# Substitutions in a minibinder against a ribosome hibernation promoting factor

The surface this binder covers is a patchwork of an acidic loop, the first turns of two helices and aromatic side chains from neighbouring strands. It belongs to the ribosome hibernation promoting factor from Opitutaceae. The structures and binding effects described here all come from computation, and none has been measured.

Target sequence: MTPEIAPEVLDQKLIISGIHLDLTDGMKQHVREKVSKLLRHEPHIVRVRVTIEYHQTKSNHGQFTAKGQIEIQGPDVVSGESADDAYAAIDKLVSELDRGLRKRSTNRMSKRDKPRSIDLDAELPKVD

Starting binder, 63 residues: SMIDRRARRMLRQGKSAQEVLRFATRVLNRRERRLGFTMPIPRRGQRIQIRVLQIIEAYEAAQ

Co-folded model of the target and the binder:
């Protein structure tokens, strides 16, 4: 059984903000519950930043975007998810962040090289 | 609903979009504090919040 994260630790690590939307207490609580599960499973997380944005669309699809950034030793884990409601966007975001954390912990890492550290090399034959 | 009607009245009285949104948020937070945060309560509140945003947009488009 994984112990619950102390509220003080969650408050230190989690930053929640809204864009063109006042976040209700329910929205904040939903984020806190979902992120606390991430923190229980990966205690090395330094910080989680979650931004929830509302934007009017012609079709009323994807009106909410939830963006997340996890600060942890090594590369950050970042995702952005859209949905018709904020709670669905948050759920998708946290699921993708969790998946990103698990990929990071595998024994297999993509080869990291810089033969094309310049974007021009990526579009042209390699220059050696 | 009462929130929808009040939002429209506030706009007609010259209140800003921000003032209207803050009013709606205060009402929803008071409800959630009383009723709790278990679904579907917060999601129902969001539907009200979306309606208020749509009311504001429609009002601003008609200006």
């Amino acid at each position: 059984m994984t112990p619950e994260i102390a509220p003080e630790v969650l408050d230190q690590k989690l930053i929640i903000s809204g864009i063109h939307l006042d976040l209700t207490d329910g929205m904040k609580q939903h984020v806190r519950e979902k992120v606390s599960k991430l923190l229980r499973h990966e205690p090395h997380i330094v910080r989680v930043r979650v931004t929830i944005e509302y934007h009017q669309t012609k079709s009323n699809h994807g009106q909410f975007t939830a963006k997340g950034q996890i600060e942890i030793q090594g590369p950050d884990v970042v995702s952005g998810e859209s949905a018709d409601d904020a709670y669905a966007a948050i759920d998708k975001l946290v699921s993708e962040l969790d998946r990103g954390l698990r990929k990071r912990s595998t024994n297999r890492m993509s080869k990291r090289d810089k033969p094309r550290s310049i974007d021009l090399d990526a579009e042209l034959p390699k220059v050696d | 609903s009462m929130i929808d009607r009040r939002a429209r009245r506030m706009l007609r009285q010259g209140k800003s979009a921000q003032e209207v949104l803050r009013f709606a948020t205060r009402v929803l937070n008071r409800r959630e504090r009383r009723l709790g945060f278990t679904m579907p309560i917060p999601r129902r509140g969001q539907r009200i919040q979306i309606r208020v945003l749509q009311i504001i947009e429609a009002y601003e488009a008609a200006q």

The binder's second helix and the loop after it follow the target from D22 to Q29. Its third helix runs across the target's D85, A86 and Y87, past F64 and on to Y54 and Q56. Each round modifies the current lead, initially this starting design, and is compared with it.

## Round 1: Q54N

Binder Q54, on the third helix, only grazes the target's Y54, Q56, N60 and Q63. With asparagine, computed binding is essentially unchanged, and the lead stays. The shorter amide makes a hydrogen bond to target Q56, but an exposed bond like this probably gains little over one to water.

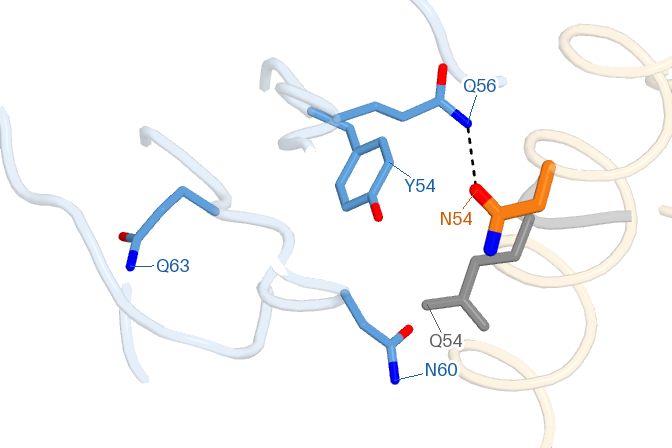
Q54N near target Y54, Q56, N60 and Q63, with the old side chain gray, the new one orange and target residues blue. Each close-up shows one of several predicted models, with close polar atoms joined by dashes; some don't hold up in repeat predictions, and the text doesn't count them.

## Round 2: I50Q

One turn earlier, binder I50 rests against the target's F64. Computed binding goes down sharply with glutamine, and the variant has no reliable docked position. A polar amide is presumably a poor replacement for branched hydrocarbon against that ring.

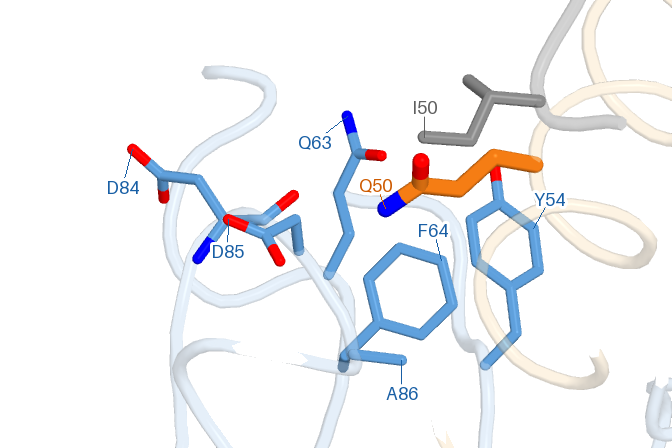
I50Q overlaid on the lead's pose, near target Y54, F64 and A86.

## Round 3: L28M + Q46R

Binder L28, on the second helix, leans on target T24. Binder Q46, on the third, nestles among target M27, F64, D85, A86 and Y87 and hydrogen-bonds to the A86 backbone. The pair sends computed binding far down, leaving no trustworthy model of the complex. Arginine may be too long for that niche, though the two effects cannot be separated.

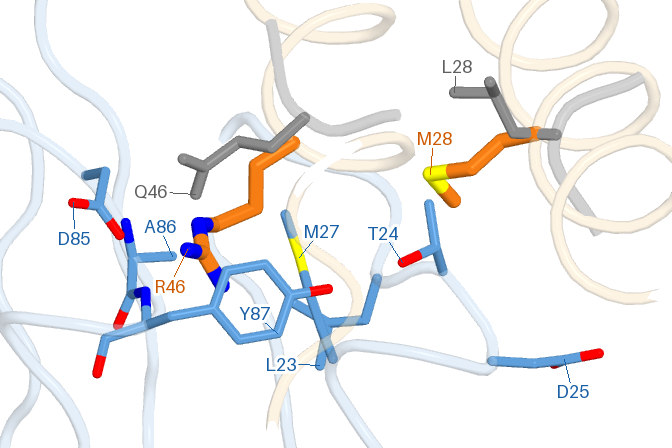
L28M + Q46R overlaid on the lead's pose, near target T24, M27 and D85 to Y87.

## Round 4: Q46A

Alanine now replaces binder Q46 alone, trimming the side chain that lies between target M27, F64 and D85 to Y87. Computed binding falls steeply. A46 touches only Y87, and the hydrogen bond to A86 is gone, suggesting that glutamine both fills the space and anchors the helix.

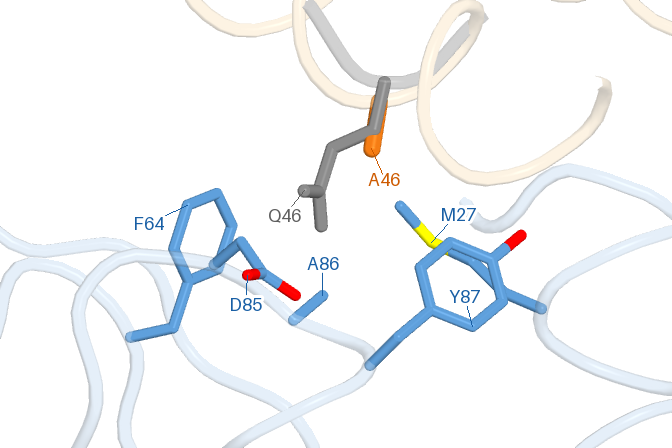
Q46A with target M27, F64, D85, A86 and Y87.

## Round 5: Q49R

From the third helix, binder Q49 hydrogen-bonds to the backbone of target D22. Arginine brings a large drop in computed binding, and the binder cannot be placed with confidence. Despite the attractive charge of D22, this spot may need an amide of the right reach to meet the main chain.

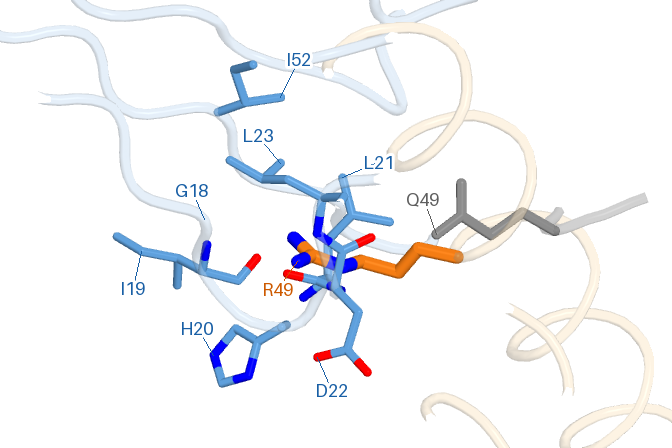
Q49R overlaid on the lead's pose, beside target H20 to L23.

## Round 6: E57G

Toward the end of the third helix, binder E57 lies against target Q56. Computed binding goes up with glycine, and this variant becomes the current lead. G57 hardly reaches Q56, while binder T25 gains a hydrogen bond to target D22. Removing a charged side chain may let the binder settle differently, but the local contacts do not explain the gain.

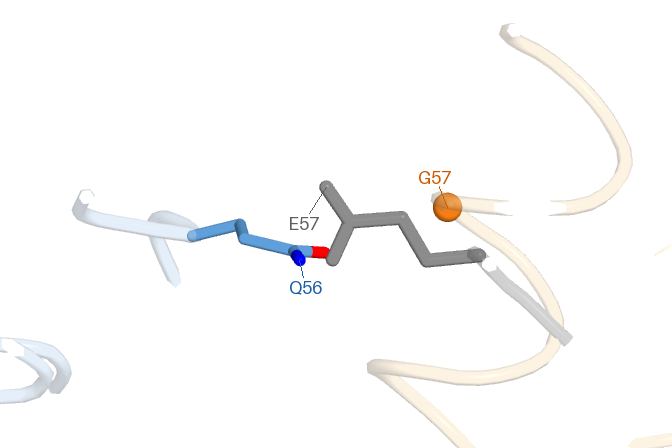
E57G beside target Q56.

## Round 7: T25A + Q46N

Binder T25, on the second helix, hydrogen-bonds to target D22 and touches both D22 and T24, while binder Q46 occupies its niche beside target A86. Together the substitutions take computed binding down. A25 still touches D22 but has no hydroxyl to offer. N46 keeps the A86 backbone bond and the Y87 contact, yet loses M27, F64 and D85. Either shortening could be responsible.

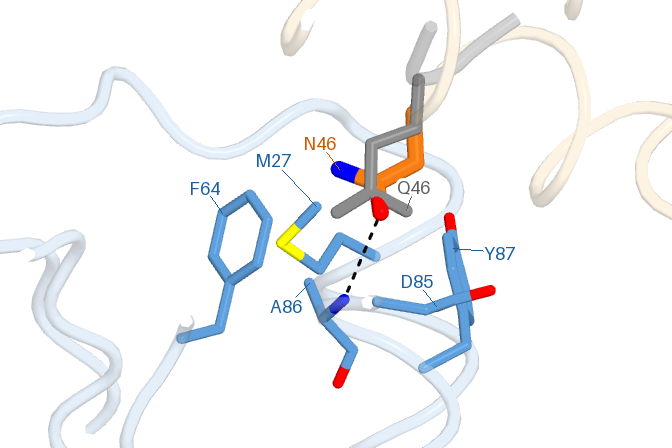
Q46N with target M27, F64, D85, A86 and Y87.

## Round 8: L28E

Glutamate replaces the binder leucine that leans on target T24. The result is a steep decline in computed binding. E28 still touches T24, but farther off binder M39 loses target Y87 and binder I50 picks up target Y54, hinting at a shifted fit. A carboxylate near the target's D22 and D25 may be unwelcome, as may the loss of a nonpolar side chain.

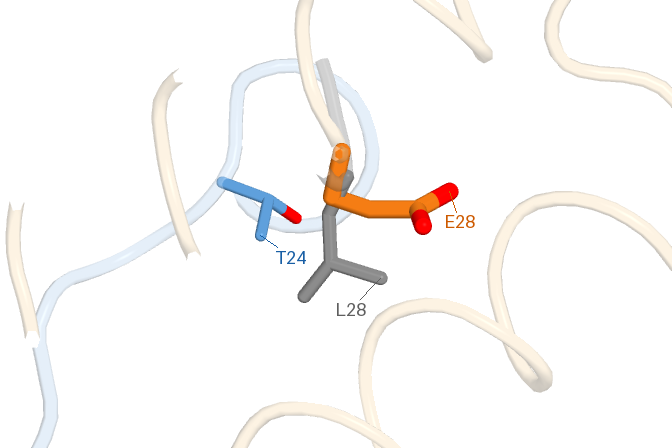
L28E beside target T24.

## Round 9: L53F

Binder L53, on the third helix, sits against target Y54. With phenylalanine, computed binding holds about level, so the lead is retained. F53 touches target L21 as well as Y54 and has a backbone hydrogen bond with target Q56, while binder T25 loses its bond to D22. There seems to be room for a larger hydrophobe, without a net benefit.

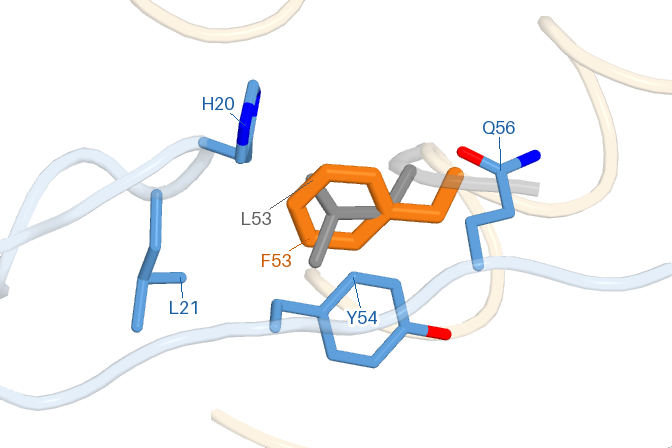
L53F among target H20, L21, Y54 and Q56.

## Round 10: G57P

The lead's G57, which only brushes target Q56, becomes proline. Computed binding goes down a long way, and no convincing complex emerges. Proline lacks the backbone NH that a helix needs, so the likely cause is distortion of the binder itself.

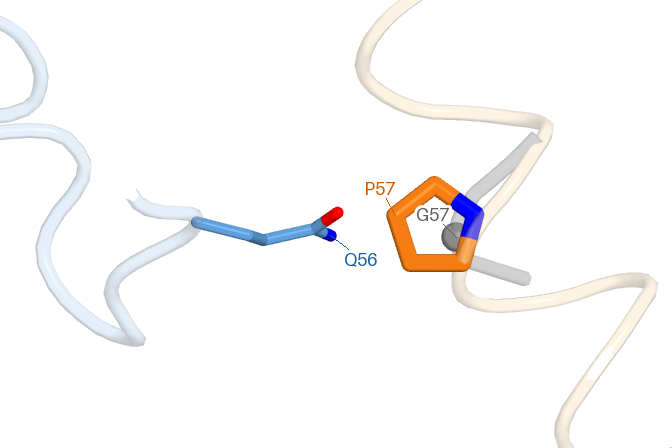
G57P overlaid on the lead's pose, beside target Q56.

## Round 11: L21N

Binder L21, on the second helix, makes only glancing contact with target H20 and D22. Asparagine takes computed binding up and is carried forward as the current lead. N21 itself just skims D22, and the changes lie elsewhere: binder F37 gains target Q29, M39 gains target H30 and L53 gains target F64, while Q46 loses F64. A polar residue may suit this rim better, with the binder reseating slightly.

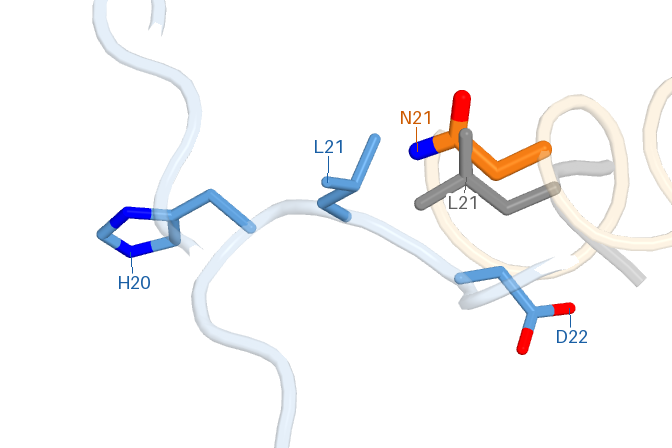
L21N near target H20, L21 and D22.

## Round 12: F37N

From the loop between the second and third helices, binder F37 covers target D25, G26 and Q29. Computed binding drops heavily with asparagine. N37 holds no lasting contact, binder M39 loses target Y87, and binder Q46 loses target M27 and A86. Glycine leaves an open patch on the target helix, and a broad ring lying there probably steadies the neighbouring contacts.

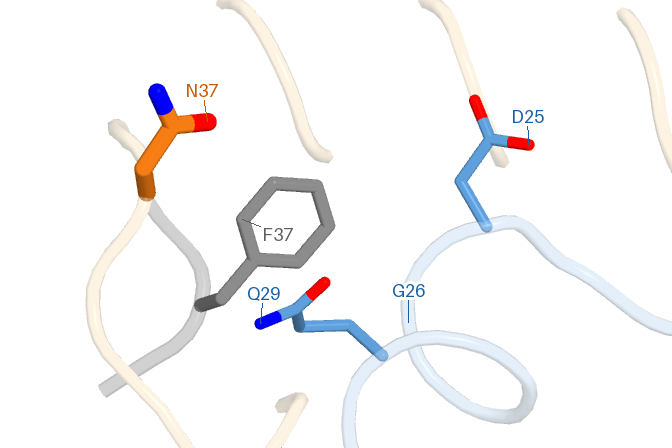
F37N with target D25, G26 and Q29.

## Round 13: R43M

Binder R43, early in the third helix, forms a salt bridge with target D85 and lies against D85 and Y87. Methionine pushes computed binding far down, and the docking becomes uncertain. It offers a long side chain without the charge, so the lost ion pair is the natural suspect.

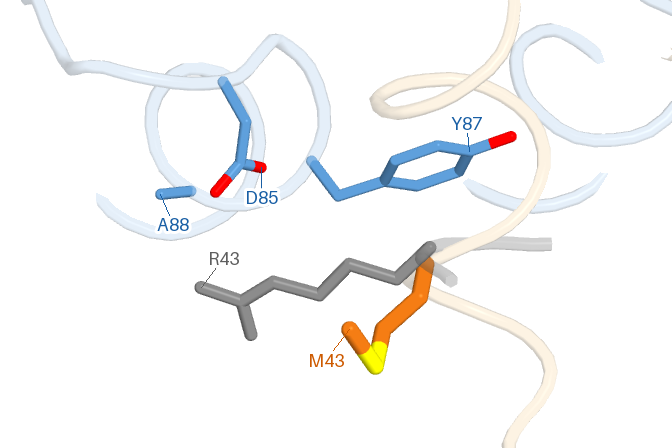
R43M overlaid on the lead's pose, near target D85, Y87 and A88.

## Round 14: Q46Y

In the current lead, binder Q46 touches target M27 and D85 to Y87 and bonds to the A86 backbone. Tyrosine produces a large fall in computed binding. The ring contacts F64 and D85 to Y87, but the hydrogen bond and the M27 contact vanish. Binder F37 also loses target G26, and M39 loses target H30 and Y87, as though the added bulk props the surfaces apart.

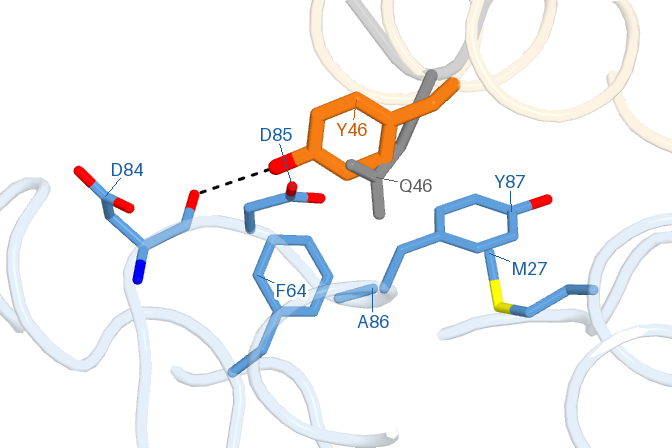
Q46Y among target M27, F64 and D84 to Y87.

## Round 15: L53P

Binder L53 now rests on both target Y54 and F64. With proline, computed binding plunges and the binder finds no dependable placement. Since phenylalanine was tolerated here, the trouble is probably a kinked helix together with lost hydrophobic reach.

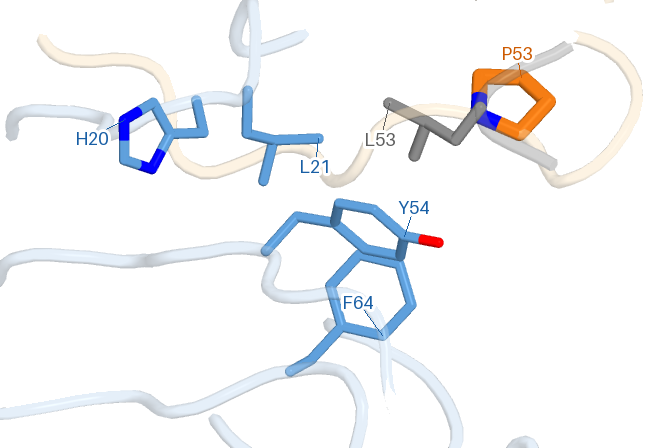
L53P overlaid on the lead's pose, near target H20, L21, Y54 and F64.

## Round 16: F37H + Q46W

This pair alters binder F37, over target D25, G26 and Q29, and binder Q46, bonded to the target's A86 backbone. Computed binding goes down substantially. H37 makes no persistent contact, and W46 touches F64, D85 and A86 without the hydrogen bond. Binder M39 and P42 both lose target Y87. The changes echo those seen with F37N and Q46Y, but neither substitution is isolated here.

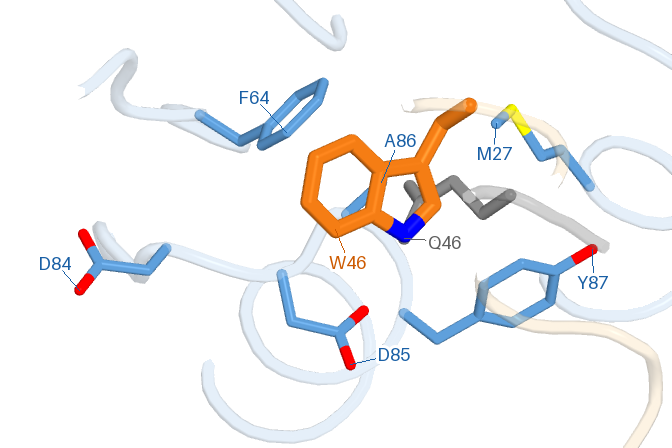
Q46W among target M27, F64 and D84 to Y87.

## Round 17: P42L + G45L

Near the start of the third helix, binder P42 touches target Y87, while binder G45 has no consistent partner. With leucine at both, computed binding goes up, making this the current lead. L42 spans target G26 and Y87, and L45 stays clear of the target. Binder E32 gains a hydrogen bond to target T24, while R43 stops packing on Y87 and Q46 on A86. Wider nonpolar coverage at 42 or a steadier helix could explain the gain, so the credit belongs to the pair.

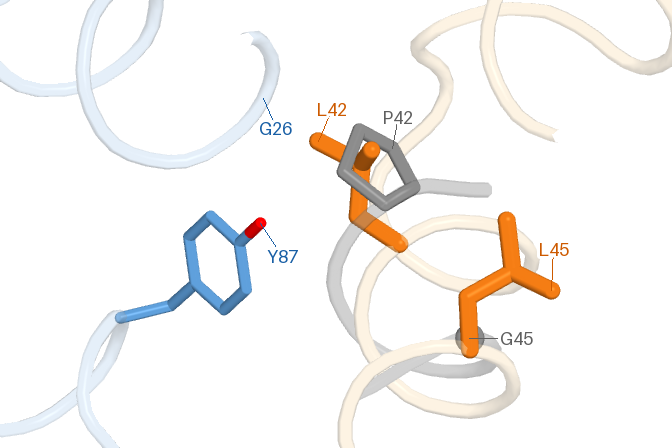
P42L + G45L with target G26 and Y87.

## Round 18: N21Q

Binder N21 lightly brushes target H20, L21 and D22. Lengthening it to glutamine leaves computed binding much the same, and asparagine stays. Q21 hydrogen-bonds to the H20 and D22 backbone and packs against target L21 and D22. However, binder T25 trades its bond to the D22 backbone for one to the side chain, and Q46 loses target M27, so gains and losses may cancel.

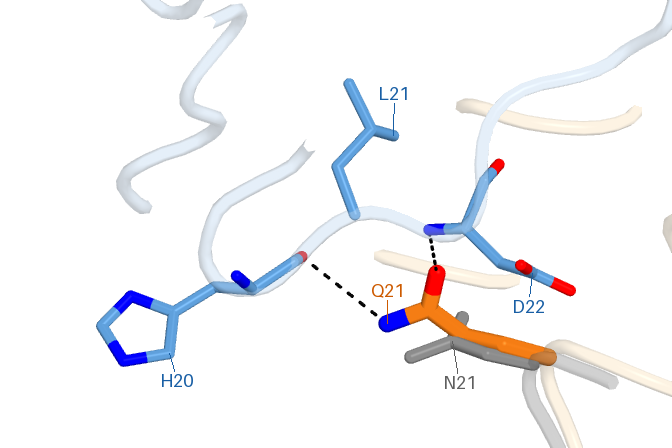
N21Q beside target H20, L21 and D22.

## Round 19: L28R

Arginine replaces binder L28, which still leans on target T24. Computed binding goes down markedly. R28 keeps that contact, but binder T25 loses its bond to the D22 backbone and Q46 loses target M27, despite new contacts from N29 to target T24 and Q49 to target L21. Since both charges fare badly at 28, leucine's nonpolar character is probably what counts.

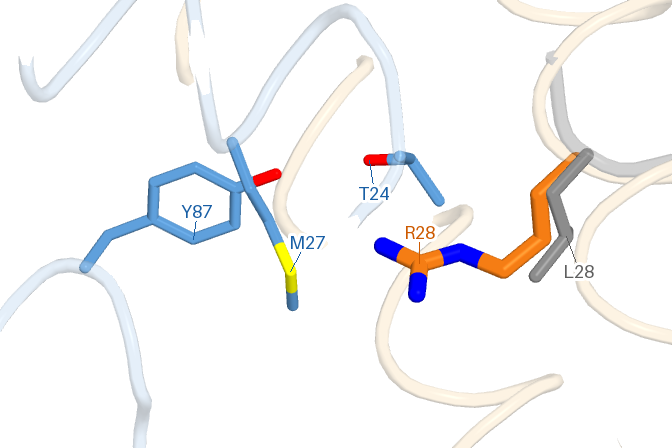
L28R near target T24, M27 and Y87.

## The final design

The best design is the lead from round 17, carrying L21N + P42L + G45L + E57G. Its computed binding is far above the starting design's, and its interface is predicted with confidence.

Final sequence: SMIDRRARRMLRQGKSAQEVNRFATRVLNRRERRLGFTMPILRRLQRIQIRVLQIIGAYEAAQ

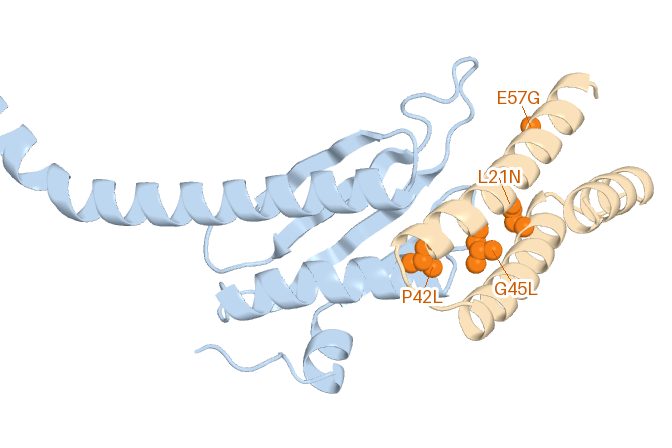
The final complex, with the target pale blue, the binder pale orange and the side chains that differ from the start as orange spheres.

## What this target wants

The predictions favor glutamine at binder position 46, fitting between target M27 and Y87 and bonding to the A86 backbone. Every replacement tried, smaller or larger, alone or paired, lowers computed binding. They also favor nonpolar side chains around it: phenylalanine at 37 over target G26, leucine at 28 on T24, isoleucine at 50 on F64, and leucine or phenylalanine at 53 on Y54. Leucines at 42 and 45 are favored as a pair.

Among polar positions, the predictions prefer glutamine at 49 for the target's D22 backbone and arginine at 43 over methionine, although the salt bridge to target D85 is not among the final design's contacts. Binder T25, N29 and E32 supply further hydrogen bonds along target D22 to G26. At the rim, an amide at 21 and glycine at 57 are favored, while extra hydrogen bonds from 21 or 54 bring no clear predicted gain.

The predictions argue against charge at 28, small or polar replacements at 37 and 50, arginine at 49, aromatic bulk at 46, and proline at 53 or 57.